Biochemist: The target is the tail terminator from Pseudomonadaceae: MQLIATRVTDFLAEQLRKFTTVNGYPLDLAGVHVGQFYEDLPQGEPLPLATLVAASTSDATTPAGVVLSGMRGRAYQVEVVINFDLHPGIERHALLDLIEWGIGRAVRERPPPDLRGLLQSVTLGDVQFNYPAPGHSLAIVQAQVNAVFVEQYQP

The starting binder is a nanobody, numbered sequentially along its chain: EVQLVESGGGVVQPGRSLRLSCAASGFTMSDYYMHWVRQAPGKGLEWIGNINNEGDIFYNPSLKSLVTISRDDSTNTLYLQMNSLRAEDTAIYYCARTDPRTAGLEIYFDYWGKGTLVTVSS

Structure prediction before any mutation:
Amino acid sequence: MQLIATRVTDFLAEQLRKFTTVNGYPLDLAGVHVGQFYEDLPQGEPLPLATLVAASTSDATTPAGVVLSGMRGRAYQVEVVINFDLHPGIERHALLDLIEWGIGRAVRERPPPDLRGLLQSVTLGDVQFNYPAPGHSLAIVQAQVNAVFVEQYQP
Amino acid sequence: EVQLVESGGGVVQPGRSLRLSCAASGFTMSDYYMHWVRQAPGKGLEWIGNINNEGDIFYNPSLKSLVTISRDDSTNTLYLQMNSLRAEDTAIYYCARTDPRTAGLEIYFDYWGKGTLVTVSS
């Protein structure tokens, strides 16, 4: 039995794996890593890469704090890690803007039929641009991706 | 001007069925998420379900077997069919709207109806 929450995570990972120039994205991701932040990956992982981590889950609420039982909100952290030295033909700020755009595109794809009626929405939240320290070339675009889905606790 | 008007409530015996309506004006219902929520006496809001702007219908799992949501785009009307009503289904029933562009972890109801009271009493 595969949980709905796991199916949502797998859907998002699959969308990130489509992040390639053949599919109209600004670069080819060399890998997508689920369940680990970049800082926890082994050294030497090929770049550029993405990570996808489910950071929190709670019952969905209204702004007044009223809990809406039956609906779960999940916040994911998505990182896209690049080395600017590998992309010399584009300005640094423009590349990071294209990466933010690409994350937004990837997560807005309509879910497959088996998640329709279960995955209500996926939205892009805050995005943080982490520029390299002086003398370094590694950058991270870190984005919150929010999924709202129906969870079933009765088999 | 956006308005949502619920109707169809009343006093009904346990075991009976009831159909509620929510007539919308001032906007096209199919462009938004449209929800049914209820509030029983002394309790908080309970989400019943919704229909999104793509026509997909979502239900609170605890109520899924008891209710059916539908939408008639030609009349801009949302429906809630409730079957096998029980005393605990006594509540004020509201329809509510969410703009899909503001969707996030919090459910933001930008417009509500006034509600329609359903009393299930023997």
């Amino acid at each position: 039995m595969q949980l709905i929450a796991t199916r949502v995570t797998d859907f998002l990972a699959e969308q990130l794996r489509k992040f390639t120039t053949v599919n109209g994205y600004p670069l080819d991701l060399a890998g997508v890593h689920v369940g680990q932040f970049y800082e926890d990956l082994p050294q030497g992982e090929p770049l550029p890469l993405a990570t996808l981590v489910a950071a929190s889950t709670s019952d969905a609420t209204t702004p007044a704090g009223v809990v809406l039982s039956g609906m779960r909100g999940r916040a994911y952290q998505v990182e896209v890690v690049i080395n600017f030295d590998l992309h010399p033909g584009i300005e640094r700020h423009a590349l990071l803007d294209l990466i933010e755009w690409g994350i937004g595109r990837a997560v807005r794809e309509r879910p497959p039929p088996d998640l329709r009626g279960l995955l209500q929405s996926v939205t892009l939240g805050d995005v943080q641009f982490n520029y390299p320290a002086p003398g370094h070339s590694l950058a991270i675009v870190q984005a919150q991706v929010n999924a709202v889905f129906v969870e079933q606790y009765q088999p | 001007e956006v308005q949502l008007v619920e109707s169809g409530g009343g006093v009904v015996q346990p075991g009976r069925s009831l159909r509620l309506s929510c007539a919308a004006s001032g906007f096209t219902m199919s462009d938004y998420y449209m929800h049914w929520v209820r509030q029983a006496p002394g309790k908080g809001l309970e989400w019943i379900g919704n229909i999104n702007n793509e026509g997909d219908i979502f239900y609170n799992p605890s109520l899924k077997s008891l209710v059916t949501i539908s939408r008639d785009d030609s009349t801009n009307t949302l429906y809630l069919q409730m079957n096998s009503l029980r005393a605990e289904d006594t509540a004020i029933y509201y329809c509510a709207r969410t703009d899909p562009r503001t969707a996030g972890l919090e459910i933001y109801f930008d417009y509500w109806g006034k509600g329609t009271l359903v009393t299930v009493s023997s």

Structural biologist: All the structures and binding changes we discuss are computed predictions, not measurements.

Biochemist: In the binder's CDR2, E54 forms a salt bridge with the target's R110. Suppose E54Y is introduced. What happens to binding?

Structural biologist: Probably little change at all, so the starting sequence remains the working design. The tyrosine only grazes target R108 and R110, which suggests that this salt bridge is dispensable.

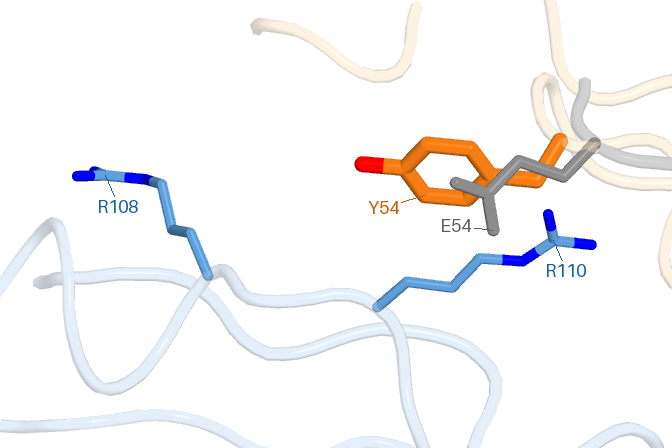
E54Y is shown near target R108 and R110, with the old side chain gray, the new one orange and target residues blue. Only one of the repeated predictions is pictured each time, with dashes for its possible hydrogen bonds; the discussion ignores those that don't recur across predictions.

Biochemist: Nearby in CDR2, D56 also pairs with target R110. Does D56R help or hurt?

Structural biologist: It is predicted to hurt, and aspartate stays. The model cannot place the arginine reliably, but a positive charge facing R110 would plausibly turn attraction into repulsion.

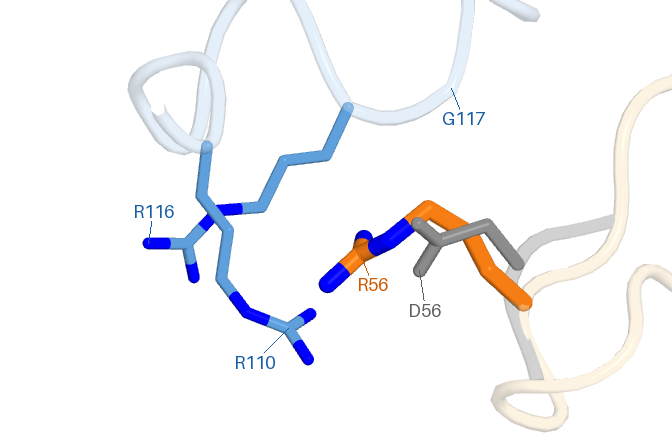
D56R is shown with target R110, R116 and G117.

Biochemist: This round combines I57L in CDR2 with A103L in CDR3. I57 brushes target G117, and A103 just reaches target S121 and T123. Is the variant a weaker or stronger partner?

Structural biologist: Much stronger, the prediction says, and it becomes the working design. L57 still only brushes G117, while L103 rests against S121, and binder Y33 gains a hydrogen bond to the backbone of target Q120. The larger side chain at 103 may fill space over the target strand, though this round cannot separate the substitutions.

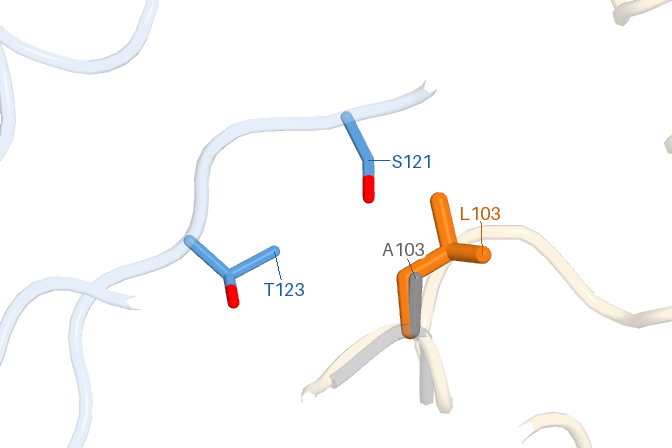
A103L is shown with target S121 and T123.

Biochemist: F58 in CDR2 lies across target G117, L118, L119 and Q120. Would F58Y make the binder hold on any differently?

Structural biologist: Yes, more weakly in the model, so phenylalanine stays. Tyrosine keeps those contacts and adds a hydrogen bond to the L119 backbone. Perhaps that bond does not repay the cost of stripping water from the hydroxyl.

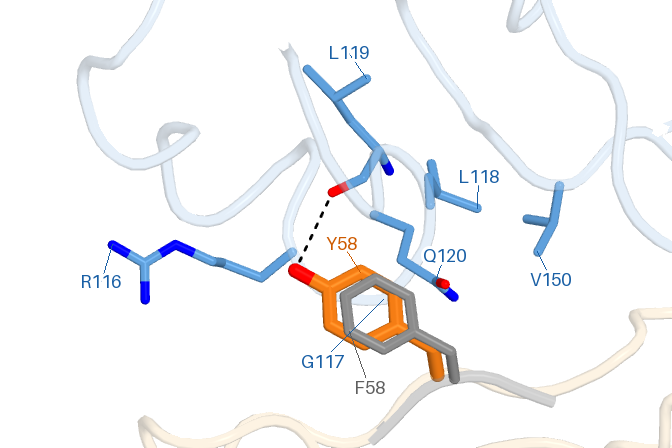
F58Y is shown with target R116 through Q120 and V150.

Biochemist: E106 in CDR3 skims target T61, T62 and P63. Relative to the working design, is E106P tighter or looser?

Structural biologist: Looser, by prediction, and it is dropped. Proline settles against T62 and P63, binder W47 gains a backbone hydrogen bond with target S69, and binder I107 meets target V148. However, binder E54 and D56 lose their salt bridges to R110, and F58 loses target L118. Proline's rigid backbone may shift how the whole nanobody sits.

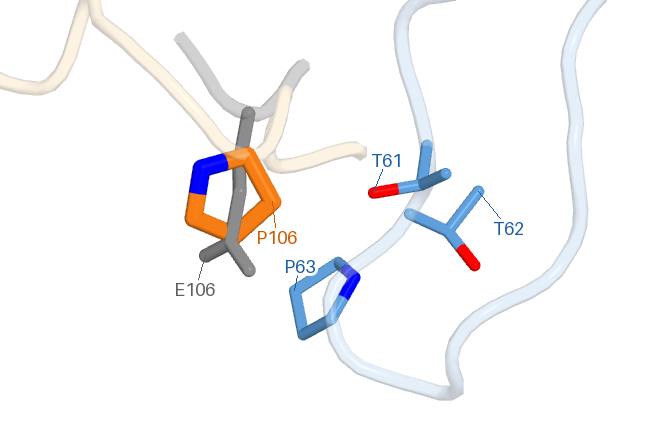
E106P is shown with target T61, T62 and P63.

Biochemist: L105 in CDR3 sits against the target's strand residues G73, R74 and N146. Is L105F bad news for binding?

Structural biologist: Yes, binding is expected to weaken, so leucine stays. The ring keeps those neighbors and also reaches target A75, so the contacts don't explain the decline. A flat, bulky ring may simply fit less comfortably.

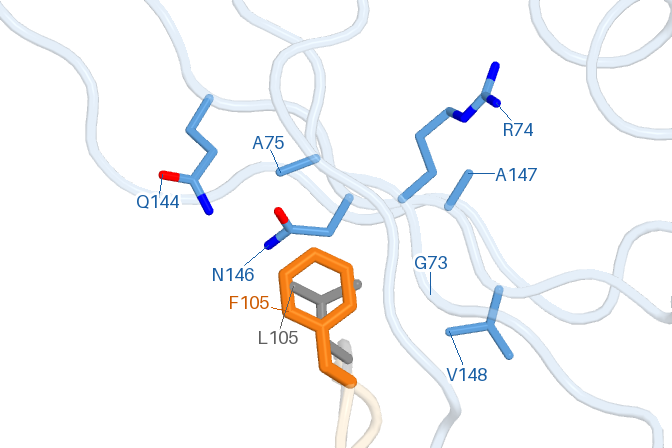
L105F is shown with target residues including G73, R74, A75 and N146.

Biochemist: Suppose E54Y is introduced now, alongside L57 and L103. Here the glutamate both leans on target R110 and forms a salt bridge with it. What happens?

Structural biologist: Predicted binding improves, and Y54 joins the working design. The tyrosine lies against R110, binder D56 gains contact with target R116, and binder W47 loses target G70. Aromatic rings often pair well with arginine. Since the same substitution is neutral in the starting design, its value seems to depend on the rest of the interface.

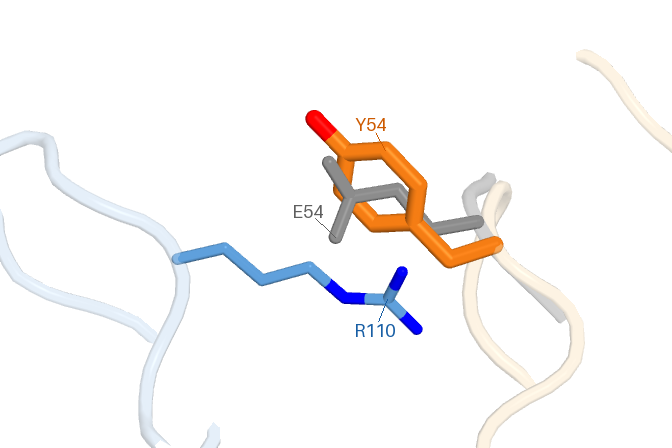
E54Y is shown with target R110.

Biochemist: Binder L57 lightly touches target G117, and L103 rests on target S121. Does L57I together with L103S help or hurt?

Structural biologist: It hurts predicted binding badly, and neither is kept. I57 makes the same faint contact, but S103 leaves S121 and only grazes target T123. Binder Y33 loses its hydrogen bond to Q120, and D56 its contact with R116. Lost bulk at 103 is a plausible cause, though the pair alone cannot establish that.

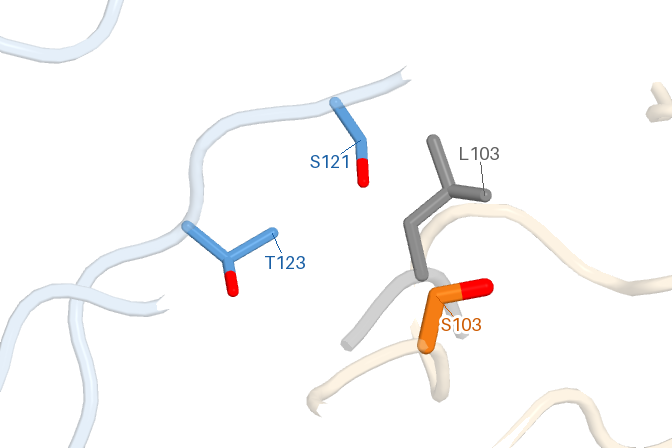
L103S is shown with target S121 and T123.

Biochemist: Binder D56 has its salt bridge to target R110 and lies against R116. Is the D56L variant a weaker or stronger partner?

Structural biologist: Far weaker, it appears from the model, so D56 remains. Leucine finds no lasting contact, and binder Y54 loses R110, although Y33 comes to rest on target Q120. Leucine is roughly aspartate's shape but uncharged, which suggests that the charge matters beside these arginines.

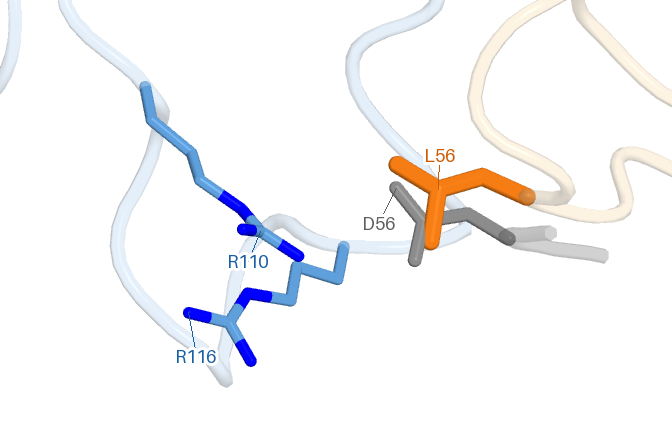
D56L is shown with target R110 and R116.

Biochemist: Would L57I alone, at that glancing contact with target G117, leave the nanobody binding any differently?

Structural biologist: No, essentially no differently in the prediction, and L57 stays. Isoleucine brushes G117 just as leucine does. That points to position 103 as the main source of both the gain with A103L and the loss with L103S.

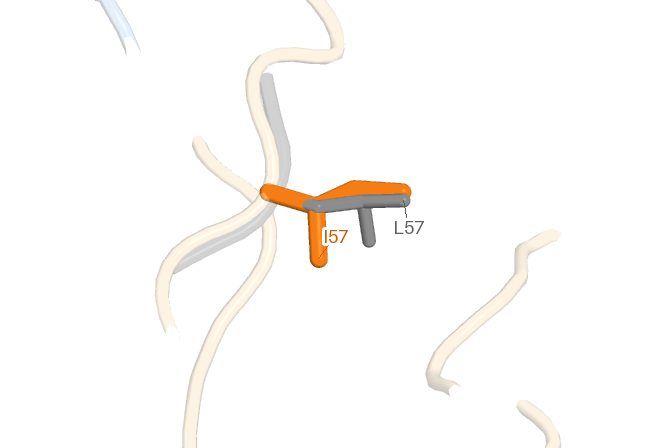
L57I is shown, with no target residue close enough to draw.

Biochemist: Binder F58 covers target G117 through Q120, while E106 skims target T61 through P63. Is a variant with F58H and E106H tighter or looser?

Structural biologist: Much looser, as modelled, so both are discarded. H58 hydrogen-bonds to the backbones of target R116 and L119 and still meets G117 and Q120, but no longer lies snugly against L118 and L119. H106 hydrogen-bonds to T61, and binder Y33 leans on Q120. New polar bonds may not compensate for lost nonpolar contact, but neither substitution can be blamed individually.

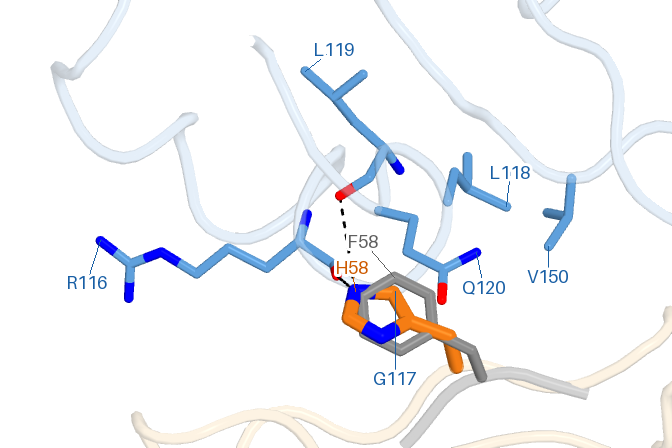
F58H is shown with target R116 through Q120 and V150.

Biochemist: Staying with binder E106 and its light contact with target T61 through P63, is E106T bad news?

Structural biologist: No, it's good news for predicted binding, and T106 enters the working design. Threonine sits against P63. So does proline, which fares worse, so that contact cannot be the whole reason. Threonine may offer a compact fit without proline's constraint on the backbone.

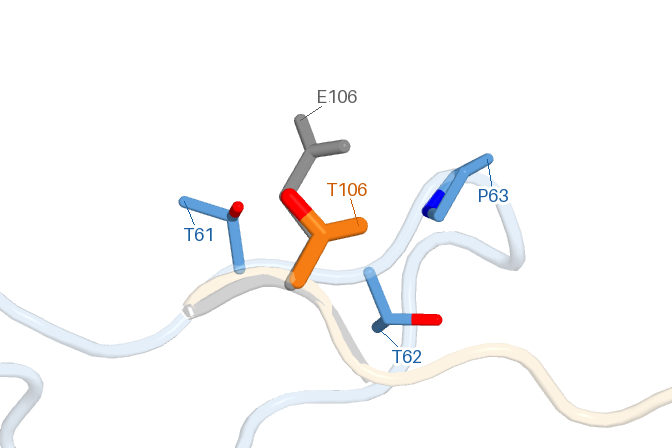
E106T is shown with target T61, T62 and P63.

Biochemist: T102 in CDR3 has no consistent contact with the target. Suppose T102S is introduced. What happens?

Structural biologist: Little change is expected, and T102 is retained. Serine doesn't engage the target either, so the missing methyl group probably has no role at the interface.

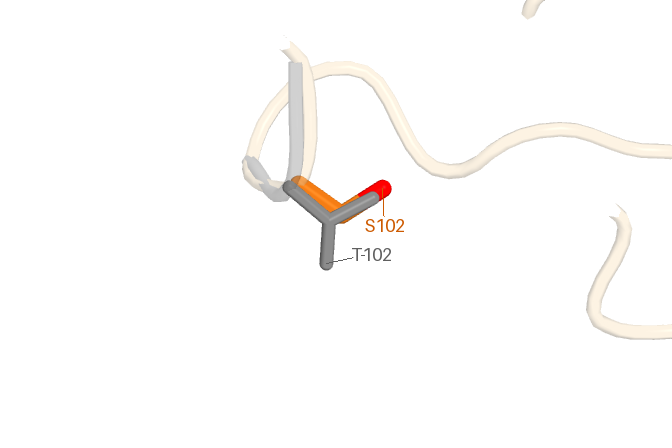
T102S is shown, with no target residue near enough to draw.

Biochemist: Binder Y54 lies against target R110, and L105 against target G73 and N146. Does Y54E with L105I help or hurt?

Structural biologist: It hurts greatly in the prediction, so the working design stands. E54 regains its salt bridge, and I105 keeps both neighbors and adds target A75. Other contacts appear, including a hydrogen bond from binder N60 to target S69. But the framework's hold on a target loop slips: V37 leaves target V66, and L45 and W47 lose their backbone hydrogen bonds with target V67. Undoing the helpful tyrosine probably contributes, and isoleucine's branching near the backbone might too.

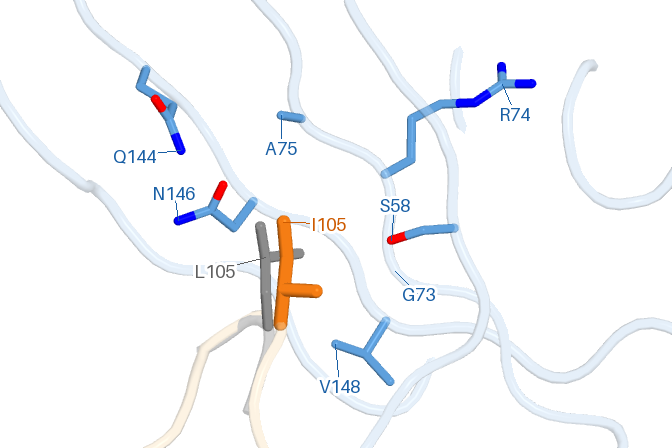
L105I is shown with target residues including G73, A75 and N146.

Biochemist: Binder L103 rests on target S121. Is the L103H variant a weaker or stronger partner?

Structural biologist: Much weaker, according to the model, and leucine stays. Histidine only grazes S121 and T123. Binder Y33 and T106 gain contact with target Q120 and T62 respectively, but the same framework contacts with V66 and V67 disappear. Size alone seems insufficient, as a flat, polar ring does not reproduce leucine's fit.

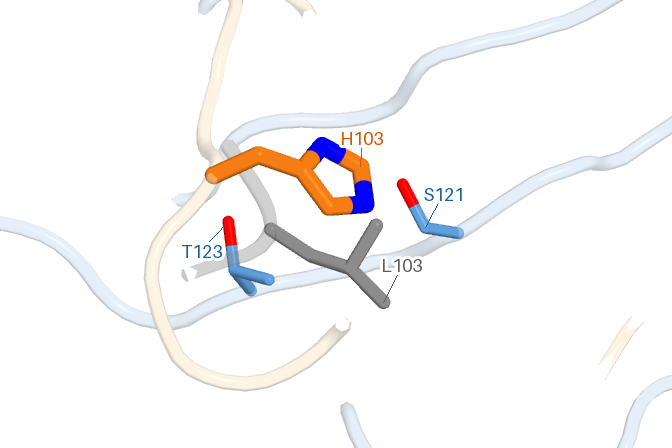
L103H is shown with target S121 and T123.

Biochemist: I107 in CDR3 hydrogen-bonds through its backbone to target T61 and T62, and nestles against target L68 and M71. Would I107T change binding?

Structural biologist: Yes, it is predicted to be far weaker, so I107 stays. Threonine keeps T61 and L68 but loses M71 and the bond to T62. Those framework contacts with V66 and V67 go too, although binder N60 bonds to target S69 and T106 meets T62. A smaller, polar side chain probably covers this greasy patch poorly.

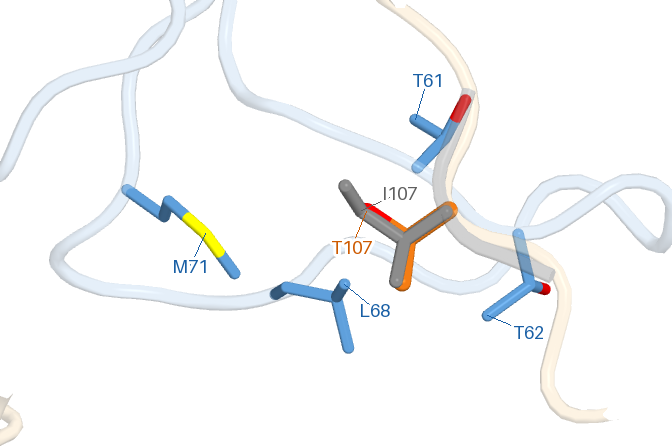
I107T is shown with target T61, T62, L68 and M71.

Biochemist: Back at binder L103, against target S121, is L103T bad news?

Structural biologist: Yes, very bad news for computed binding, and it is not kept. Threonine scarcely reaches S121 and T123, and contacts elsewhere shift as they do with histidine. Alongside alanine, serine and histidine, this suggests that the site needs both reach and nonpolar character.

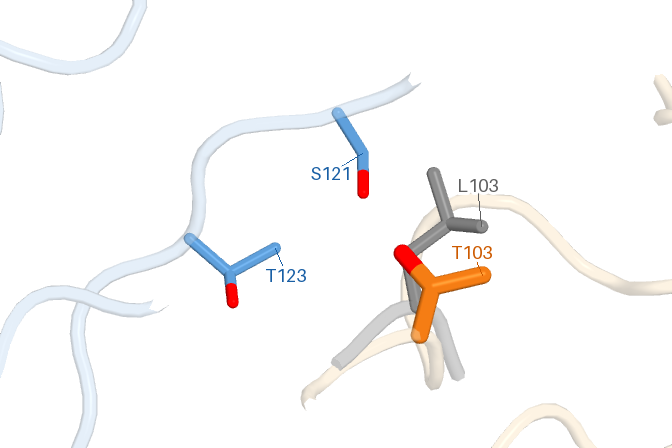
L103T is shown with target S121 and T123.

Biochemist: Binder D56 still pairs with target R110 and touches R116. Suppose D56Y is introduced. What happens?

Structural biologist: Binding is expected to weaken sharply, so aspartate stays. Tyrosine lies against both arginines and hydrogen-bonds to them, while binder F109 loses target A64. As with arginine and leucine here, the negative charge is gone, and neutral contacts apparently cannot replace it.

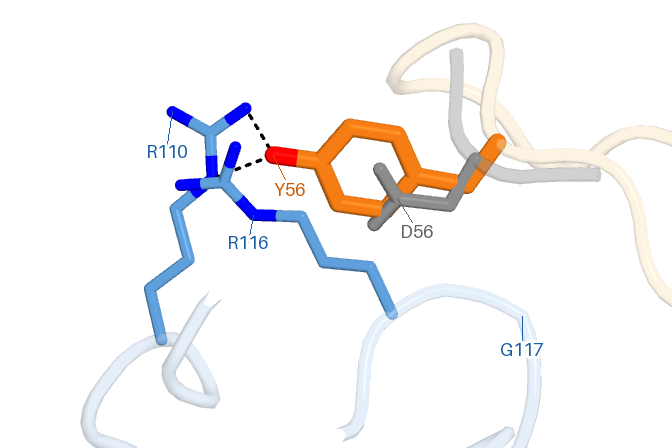
D56Y is shown with target R110, R116 and G117.

Biochemist: Which design comes out best overall?

Structural biologist: The one carrying E54Y, I57L, A103L and E106T. It is predicted to bind far better than the start, with a confidently modelled interface. Its sequence is: EVQLVESGGGVVQPGRSLRLSCAASGFTMSDYYMHWVRQAPGKGLEWIGNINNYGDLFYNPSLKSLVTISRDDSTNTLYLQMNSLRAEDTAIYYCARTDPRTLGLTIYFDYWGKGTLVTVSS

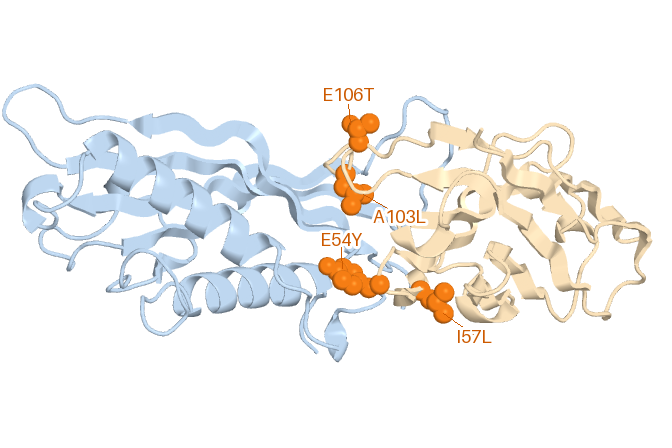
The final complex is shown with the target pale blue, the binder pale orange and the side chains that differ from the start as orange spheres.

Biochemist: So what does this target want from a binder?

Structural biologist: In CDR2, the predictions favor a negative charge at 56, facing target R110 and R116, and phenylalanine at 58, across target G117 through Q120. Tyrosine at 54 helps once L57 and L103 are present. In CDR3, they favor leucine at 103 against target S121, leucine over phenylalanine at 105, a compact threonine at 106 beside target P63, and hydrophobic isoleucine at 107 on target L68 and M71. Positions 57 and 102 tolerate conservative swaps.

The modelled interface also draws on binder residues that no round varies. Y33 and N50 hydrogen-bond to target Q120, while V37, L45, W47, Y108, F109 and W112 hold the target loop from T62 to L68. Several large predicted losses coincide with a loosening of that hold.

The predictions argue against removing the charge at 56, putting small or polar residues at 103 or 107, adding a hydroxyl at 58, or placing proline at 106. Extra contacts alone are a poor guide, since several variants gain hydrogen bonds and are still predicted to bind more weakly.